Mutations in a nanobody designed against ribosomal protein bS18

The target is bS18, a protein of the bacterial small ribosomal subunit. Its site combines helices and loops and is rich in lysine and arginine.

Target sequence: MGRRKSCEFCAKGLDGVDYKDLKTLKKYITDRGKVLPRRITGNCAKHQRDITKAIKRARNMALLPFKID

Starting nanobody (VHH) sequence: QVQLVESGGGLVQAGGSLRLSCGASGTLSDLIDMGWYRQASGKQRELVASIYSFGSTDYADSVKGRFTISRDNAKNTVYLQMNSLKPEDTAVYYCKASIYRDDDAYDYWGQGTQVTVSS

Backbone model:
């Protein structure tokens, strides 16, 4: 069922991921705050690393929650 | 185990509106997203709209500006407001929920609800 999602950042020609773009980052975490792995997101390896770094930075700036156990 | 039940489909004239509802039961822990897909006769199932756990949304280009997805967090219910309907919107509409469990995504689908738009 369903196809793996493609990398939206490559499709838009974006070089990196803005850690302040919370609307975008929130698509890549669960409701419990877990960061989704590349296998699930379908993003390319580069942008997946960028997304992960951006989420961690946003957490440190109290813009996004840490995961809930 | 998540069970999804769709409602709100039916027959409507072109230019009309419908509101689809999808009620979720069971455990929605670690929700990735919920959304609506549609499948017209003889075509592949396609994404219509998704809403992520914190409210971000994505829409298919063909429905932008006409359809709105929303979620009632208190009721675990997702809605698709469909305005300015066209005959090409005719399809079976399916609700989907994806949860993150055991390092994998698990997809749950409703039974589908028929939407028919007459000219």
């Amino acid at each position: 069922m369903g196809r793996r999602k493609s990398c939206e950042f490559c499709a838009k020609g974006l070089d990196g991921v803005d850690y302040k773009d919370l609307k975008t980052l929130k698509k890549y975490i669960t409701d419990r705050g877990k960061v989704l792995p590349r296998r699930i997101t379908g993003n390319c390896a580069k942008h997946q690393r960028d997304i992960t770094k951006a989420i961690k930075r946003a957490r440190n700036m109290a813009l996004l929650p840490f995961k809930i156990d | 185990q998540v069970q999804l039940v769709e409602s709100g489909g039916g027959l409507v004239q072109a230019g009309g509106s419908l509101r689809l509802s999808c009620g979720a039961s069971g455990t929605l822990s670690d929700l990735i997203d919920m959304g609506w897909y549609r499948q017209a006769s003889g075509k592949q199932r396609e994404l219509v709209a998704s809403i992520y756990s914190f409210g971000s949304t994505d829409y298919a280009d063909s429905v932008k500006g006409r359809f709105t997805i929303s979620r009632d967090n208190a009721k675990n219910t997702v809605y698709l407001q469909m305005n300015s309907l066209k005959p090409e919107d005719t399809a079976v509409y399916y609700c989907k929920a994806s949860i993150y469990r055991d390092d994998d995504a698990y997809d749950y689908w409703g039974q589908g609800t028929q939407v028919t738009v007459s000219s």

Residues are numbered sequentially along each chain, not by an antibody scheme. All structures and effects on binding are a model's predictions, plausible at best, and none has been measured. Each step mutates the incumbent, the best design so far, and is compared with it.

Step 1. D30→N + D104→R leaves predicted affinity about the same. In CDR1, D30 forms a salt bridge with target K34 but lies near the like charge of target D31. Asparagine gives up both interactions while keeping the hydrogen bonds to target T30 and D31, so the loss and the relief may cancel. Position 104, in CDR3, only grazes target R39 and I40 with either charge. The starting design remains the incumbent.

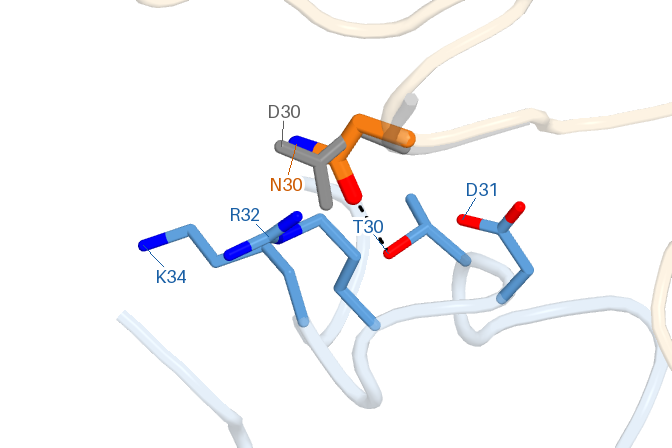
D30→N beside target T30, D31, R32 and K34, with the old side chain gray, the new one orange and target residues blue. Throughout, dashed lines are the polar contacts of just the one model drawn; the discussion ignores those that don't recur across predictions.

Step 2. With F54→Y, computed binding holds level. This CDR2 ring rests against target K26, I29 and D31. Tyrosine preserves those contacts, reaches target P65 and adds a hydrogen bond to the backbone of target D31. The additions bring no evident benefit, and F54 stays.

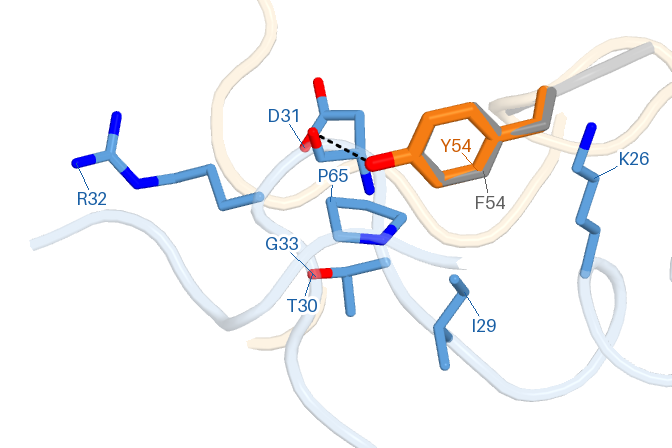
F54→Y among target K26, I29, D31 and P65.

Step 3. S29→R + D30→N makes no appreciable difference to the modelled interface. In CDR1, S29 hydrogen-bonds to target R32, whereas arginine sets a like charge beside it. N30 keeps the backbone hydrogen bond to target D31 and touches target R32, but loses target T30 and K34. Relief of the repulsion from target D31 may offset these losses. Neither mutation is kept.

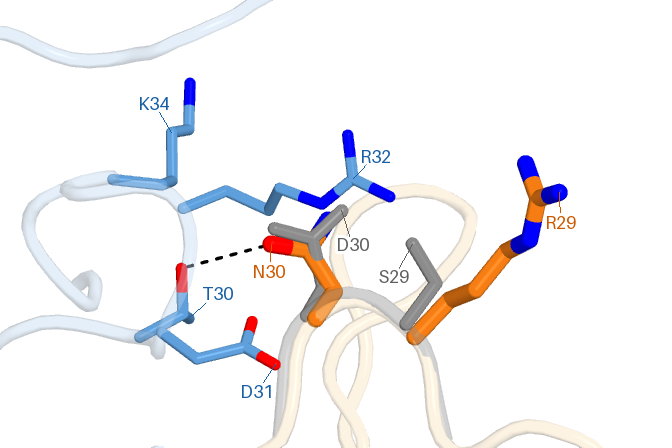
S29→R + D30→N near target T30, D31, R32 and K34.

Step 4. S53→Q + S56→G is predicted to weaken binding sharply, and the pair is discarded. These CDR2 serines hydrogen-bond to the target backbone, S53 at D31 and S56 at K23. The variant cannot be placed reliably, so its contacts are unknown. Glutamine may crowd a tight spot and glycine may loosen the loop, but the effects cannot be separated.

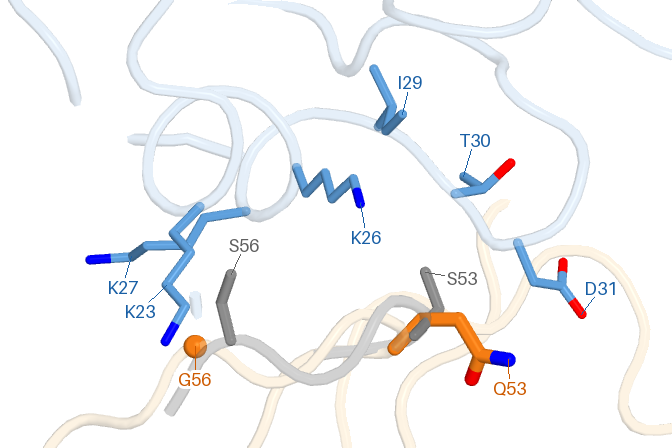
S53→Q + S56→G with target K23, K26, K27 and D31.

Step 5. After Y52→D, predicted affinity is far lower. The CDR2 tyrosine lies against target K27, and the variant has no dependable binding geometry. Although aspartate complements lysine in charge, it offers no broad surface for the lysine's hydrocarbon chain. The ring probably provides that surface or supports the loop, and Y52 is retained.

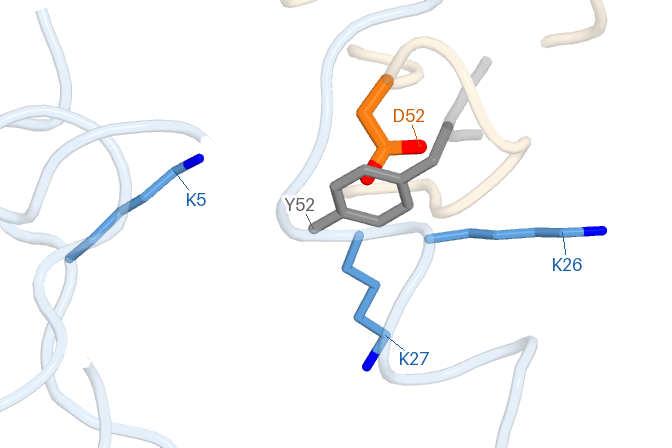
Y52→D near target K5, K26 and K27.

Step 6. With D30→G, predicted binding is stronger. Glycine gives up the salt bridge with target K34 and the contacts with target T30 and R32, leaving the backbone hydrogen bond to target D31. It also removes the repulsion from D31, but asparagine did that without a gain in steps 1 and 3, albeit alongside other mutations. Glycine's small size or backbone freedom may therefore help CDR1 settle. This variant becomes the incumbent.

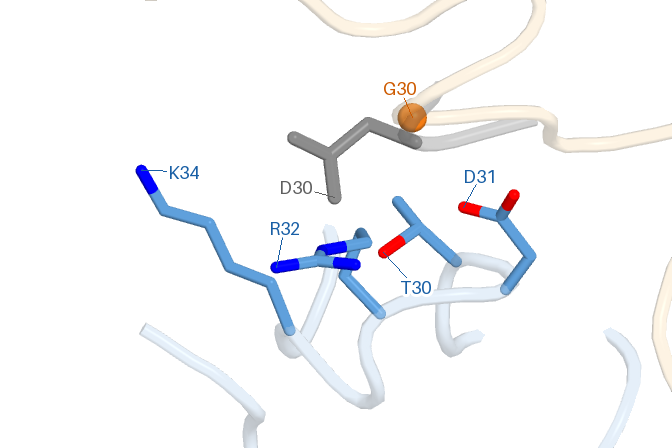
D30→G beside target T30, D31, R32 and K34.

Step 7. Under L31→R + Y52→R, the modelled interface deteriorates severely. Binder L31, in CDR1, touches target D31 and hydrogen-bonds to it through the main chain, while Y52 lies against target K27. No trustworthy pose emerges for the variant. Adding positive charge against a basic site may contribute, and losing Y52 was already costly in step 5. The incumbent stands.

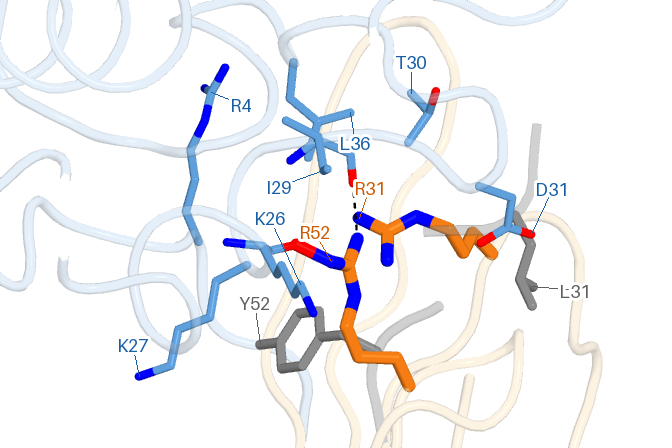
L31→R + Y52→R with target K26, K27, D31 and L36.

Step 8. L31→F + D58→E makes computed binding go down. F31 keeps the leucine's interactions with target D31. In CDR2, E58 preserves the salt bridge with target K27 and fits more closely against it, while binder S53 gains a hydrogen bond to the backbone of target I29. These contacts do not explain the decline, and both mutations are dropped.

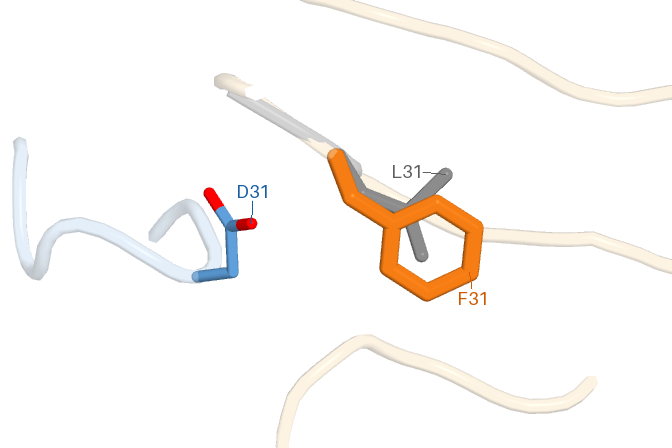
L31→F next to target D31.

Step 9. For D58→Y + S98→Y, predicted binding is much weaker. Tyrosine at 58 cannot form the salt bridge with target K27, and at 98 it puts a large ring where a CDR3 serine only brushes target G2. The variant's placement is too uncertain to show whether lost charge or added bulk matters more. Neither is carried forward.

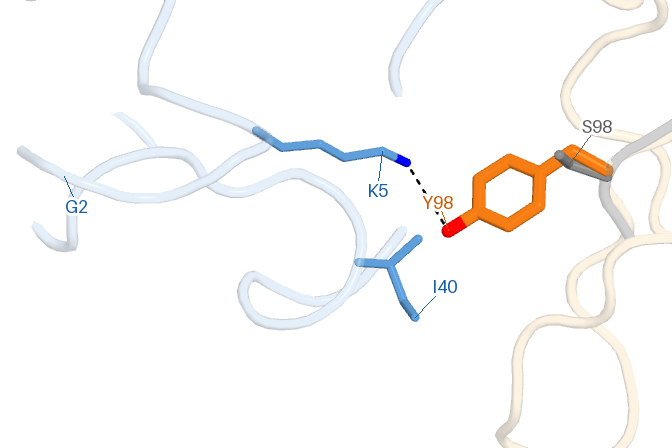
S98→Y near target G2, K5 and I40.

Step 10. Computed binding goes down steeply with L31→Q + S98→P, again without a credible pose. Glutamine makes the side chain next to target D31 polar, and proline restricts the CDR3 backbone near target G2. Either could disturb the shape of its loop. The incumbent is unchanged.

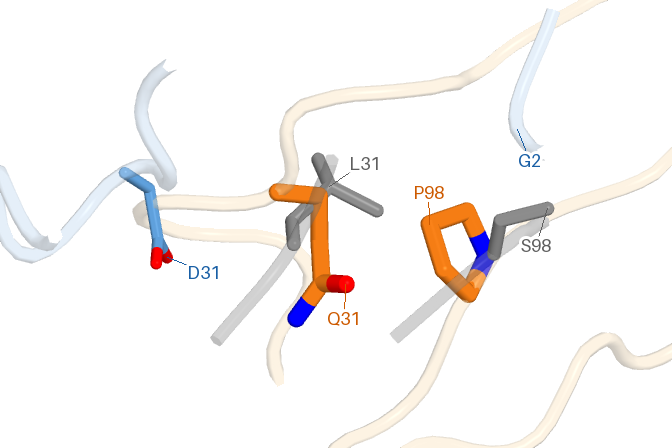
L31→Q + S98→P, laid onto the earlier design's pose, with target G2 and D31.

Step 11. S56→V has little effect on predicted affinity. Valine loses the hydrogen bond to the backbone of target K23, but stays against target K23 and K27 and also reaches K26. Nonpolar contact with these lysine chains appears to compensate for the missing hydroxyl. S56 stays.

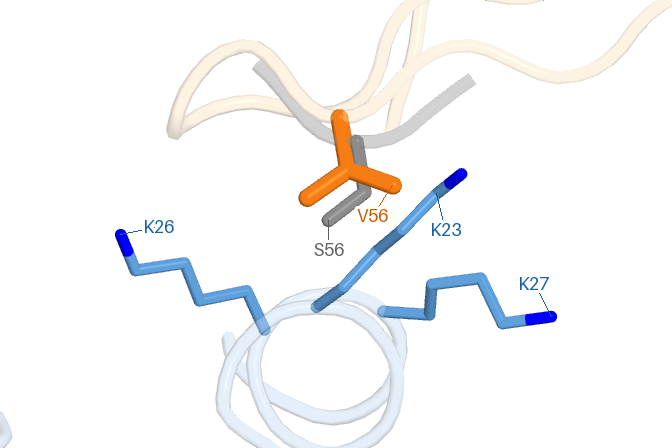
S56→V against target K23, K26 and K27.

Step 12. D58→S is predicted to weaken binding. The salt bridge with target K27 disappears, and the short, neutral serine finds no lasting contact in its place. This single mutation suggests that the charge pair contributes to the interface, so D58 is retained.

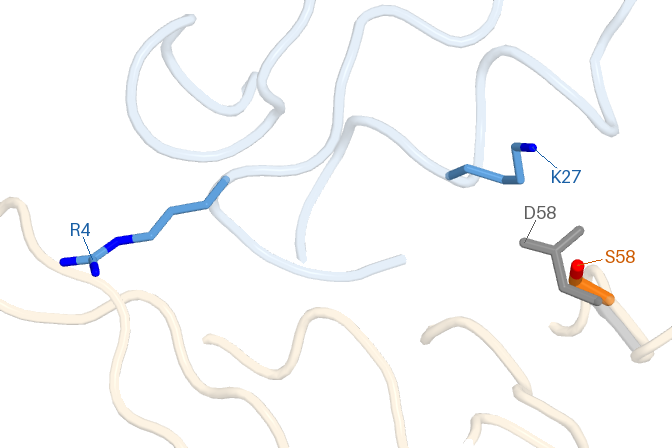
D58→S near target R4 and K27.

Step 13. With Y106→S, the modelled interface is about as good as before. The CDR3 tyrosine only skims target R3, and serine has no consistent contact. Binder D107 also loses its salt bridge with target R3, which suggests that neither interaction is essential. The mutation is not adopted.

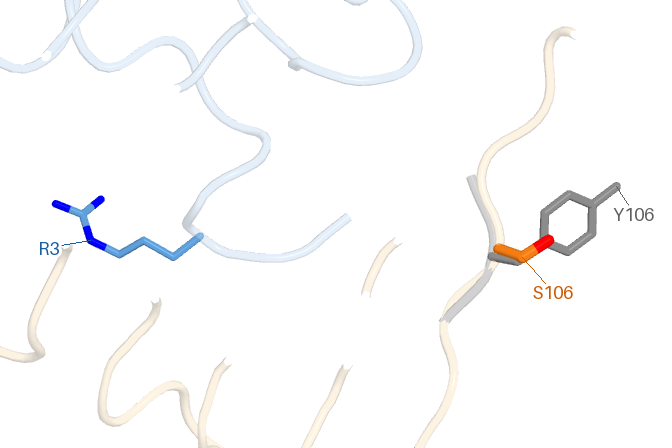
Y106→S near target R3.

Step 14. Predicted affinity is higher with S29→R + A105→E. In CDR3, glutamate keeps the alanine's contact with target I40 and replaces a backbone hydrogen bond to target R3 with salt bridges to target R3 and K5. Binder D33 gains a salt bridge with target R3 as binder D107 loses one. R29 lies against target R32 despite their like charges, where serine made only slight contact. An acid facing the basic N-terminus is a plausible source of the gain, but neither mutation is isolated. Both enter the incumbent.

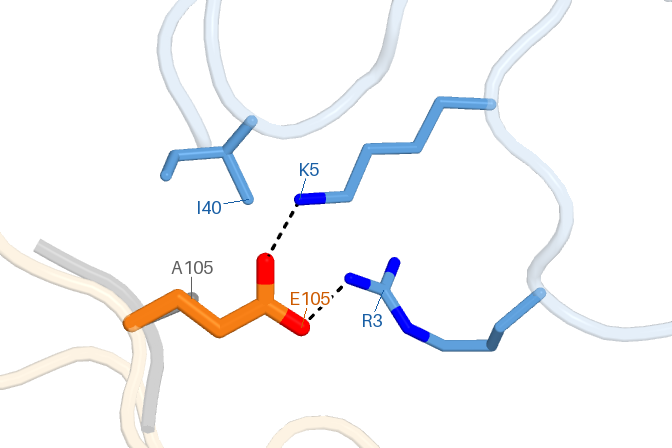
A105→E with target R3, K5 and I40.

Step 15. The modelled interface improves with S53→A + S56→T. Alanine remains against target D31 but loses the hydrogen bond to its backbone. Threonine keeps the hydrogen bond to the backbone of target K23 and the contacts with target K23 and K27. Its extra methyl may fit the lysine chains better, although no new contact accounts for the gain. The pair is carried forward together.

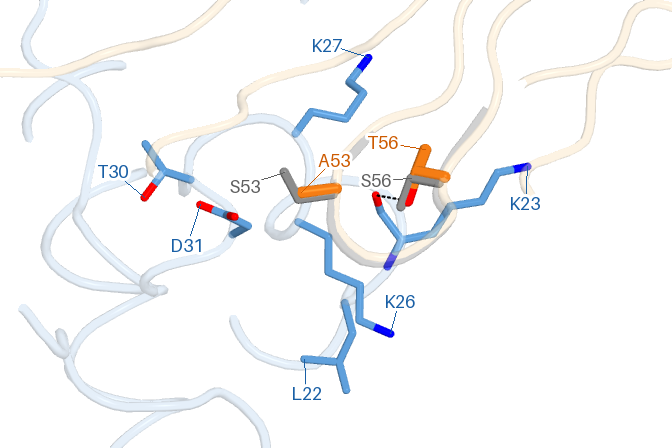
S53→A + S56→T with target K23, K26, K27 and D31.

Step 16. D33→G leaves predicted binding essentially unchanged. This CDR1 position loses its salt bridge with target R3 and only grazes target M1, while binder Y52 gains contact with M1. The target's N-terminus may be flexible enough to trade one interaction for another. D33 stays.

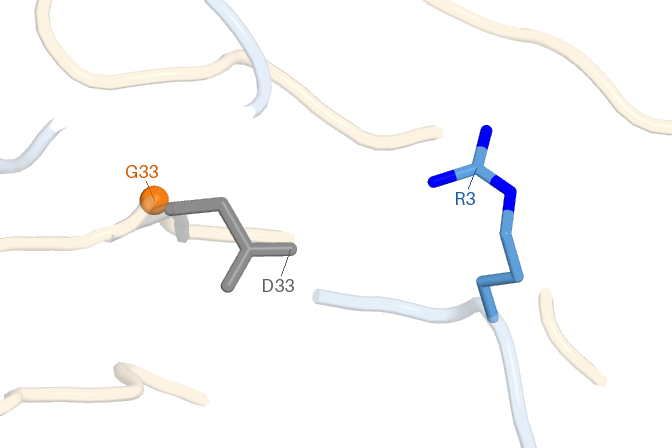
D33→G near target R3.

Step 17. R29→A + L31→N results in lower predicted affinity. In the incumbent, R29 lies against target R32 and D69 and hydrogen-bonds to the D69 backbone. Alanine is too short to reach D69, and binder E105 also loses its salt bridge with target K5. N31 preserves the interactions with target D31. The lost contacts could explain the decline, but so could the loss of leucine's hydrophobic character. Both mutations are rejected.

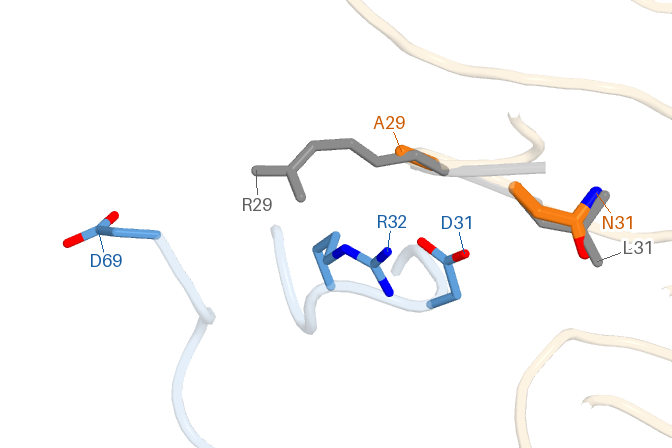
R29→A + L31→N with target D31, R32 and D69.

Step 18. Predicted binding is far weaker after G30→D + E105→W. Aspartate forms a salt bridge with target R32 but restores the like charge beside target D31, and binder R29 loses its hydrogen bond to target D69. Tryptophan contacts target G2, R3 and I40 but forfeits the salt bridge with target K5. Both mutations undo parts of earlier gains and may share the cost. The incumbent is kept.

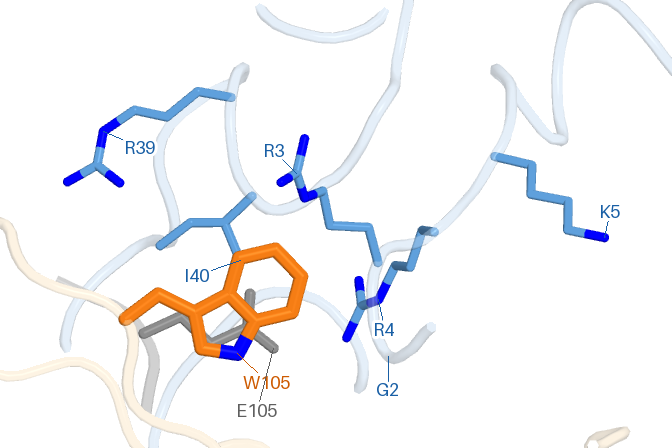
E105→W among target G2, R3, K5 and I40.

The best design overall comes from step 15 and carries S29→R + D30→G + S53→A + S56→T + A105→E. Its predicted binding is much stronger than that of the starting design, and its interface is modelled with moderate confidence.

Final sequence: QVQLVESGGGLVQAGGSLRLSCGASGTLRGLIDMGWYRQASGKQRELVASIYAFGTTDYADSVKGRFTISRDNAKNTVYLQMNSLKPEDTAVYYCKASIYRDDDEYDYWGQGTQVTVSS

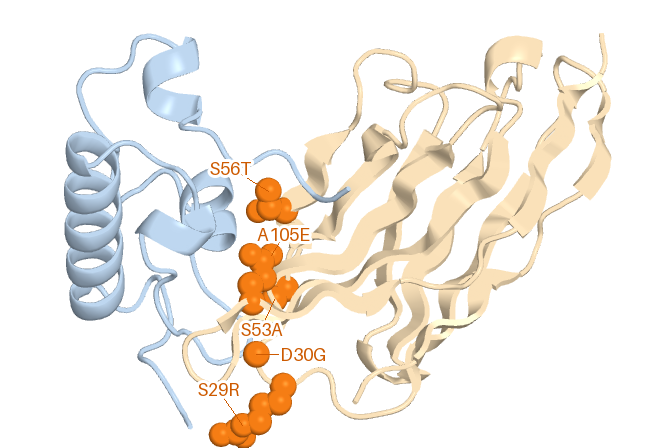
The final complex, with the target pale blue, the binder pale orange and side chains that differ from the start as orange spheres.

The predictions favor a binder that meets this target's lysines with both acidic and aromatic side chains. Binder Y52 and D58 converge on target K27, and replacing either alone is unfavorable. Nearby, the preferred CDR2 has an aromatic ring at 54 and the small pair A53 and T56. In CDR1, glycine is favored at 30 and leucine at 31, with their backbones hydrogen-bonded to target D31, while R29 reaches target D69. In CDR3, E105 pairs with target K5 and D103 with target K34, and Y100 covers the patch around target L36, P37 and I40. D103 and Y100 are never mutated, so their importance is inferred from contacts alone.

The predictions argue against an acid at binder position 30, removal of the ring at 52 and loss of the charge at 58. Replacing binder L31 or S98, or putting tryptophan at 105, also fares poorly, though only in paired mutations. The salt bridges from binder D33 and D107 to target R3 appear dispensable, so an acid's position seems to matter more than the mere presence of a charge pair.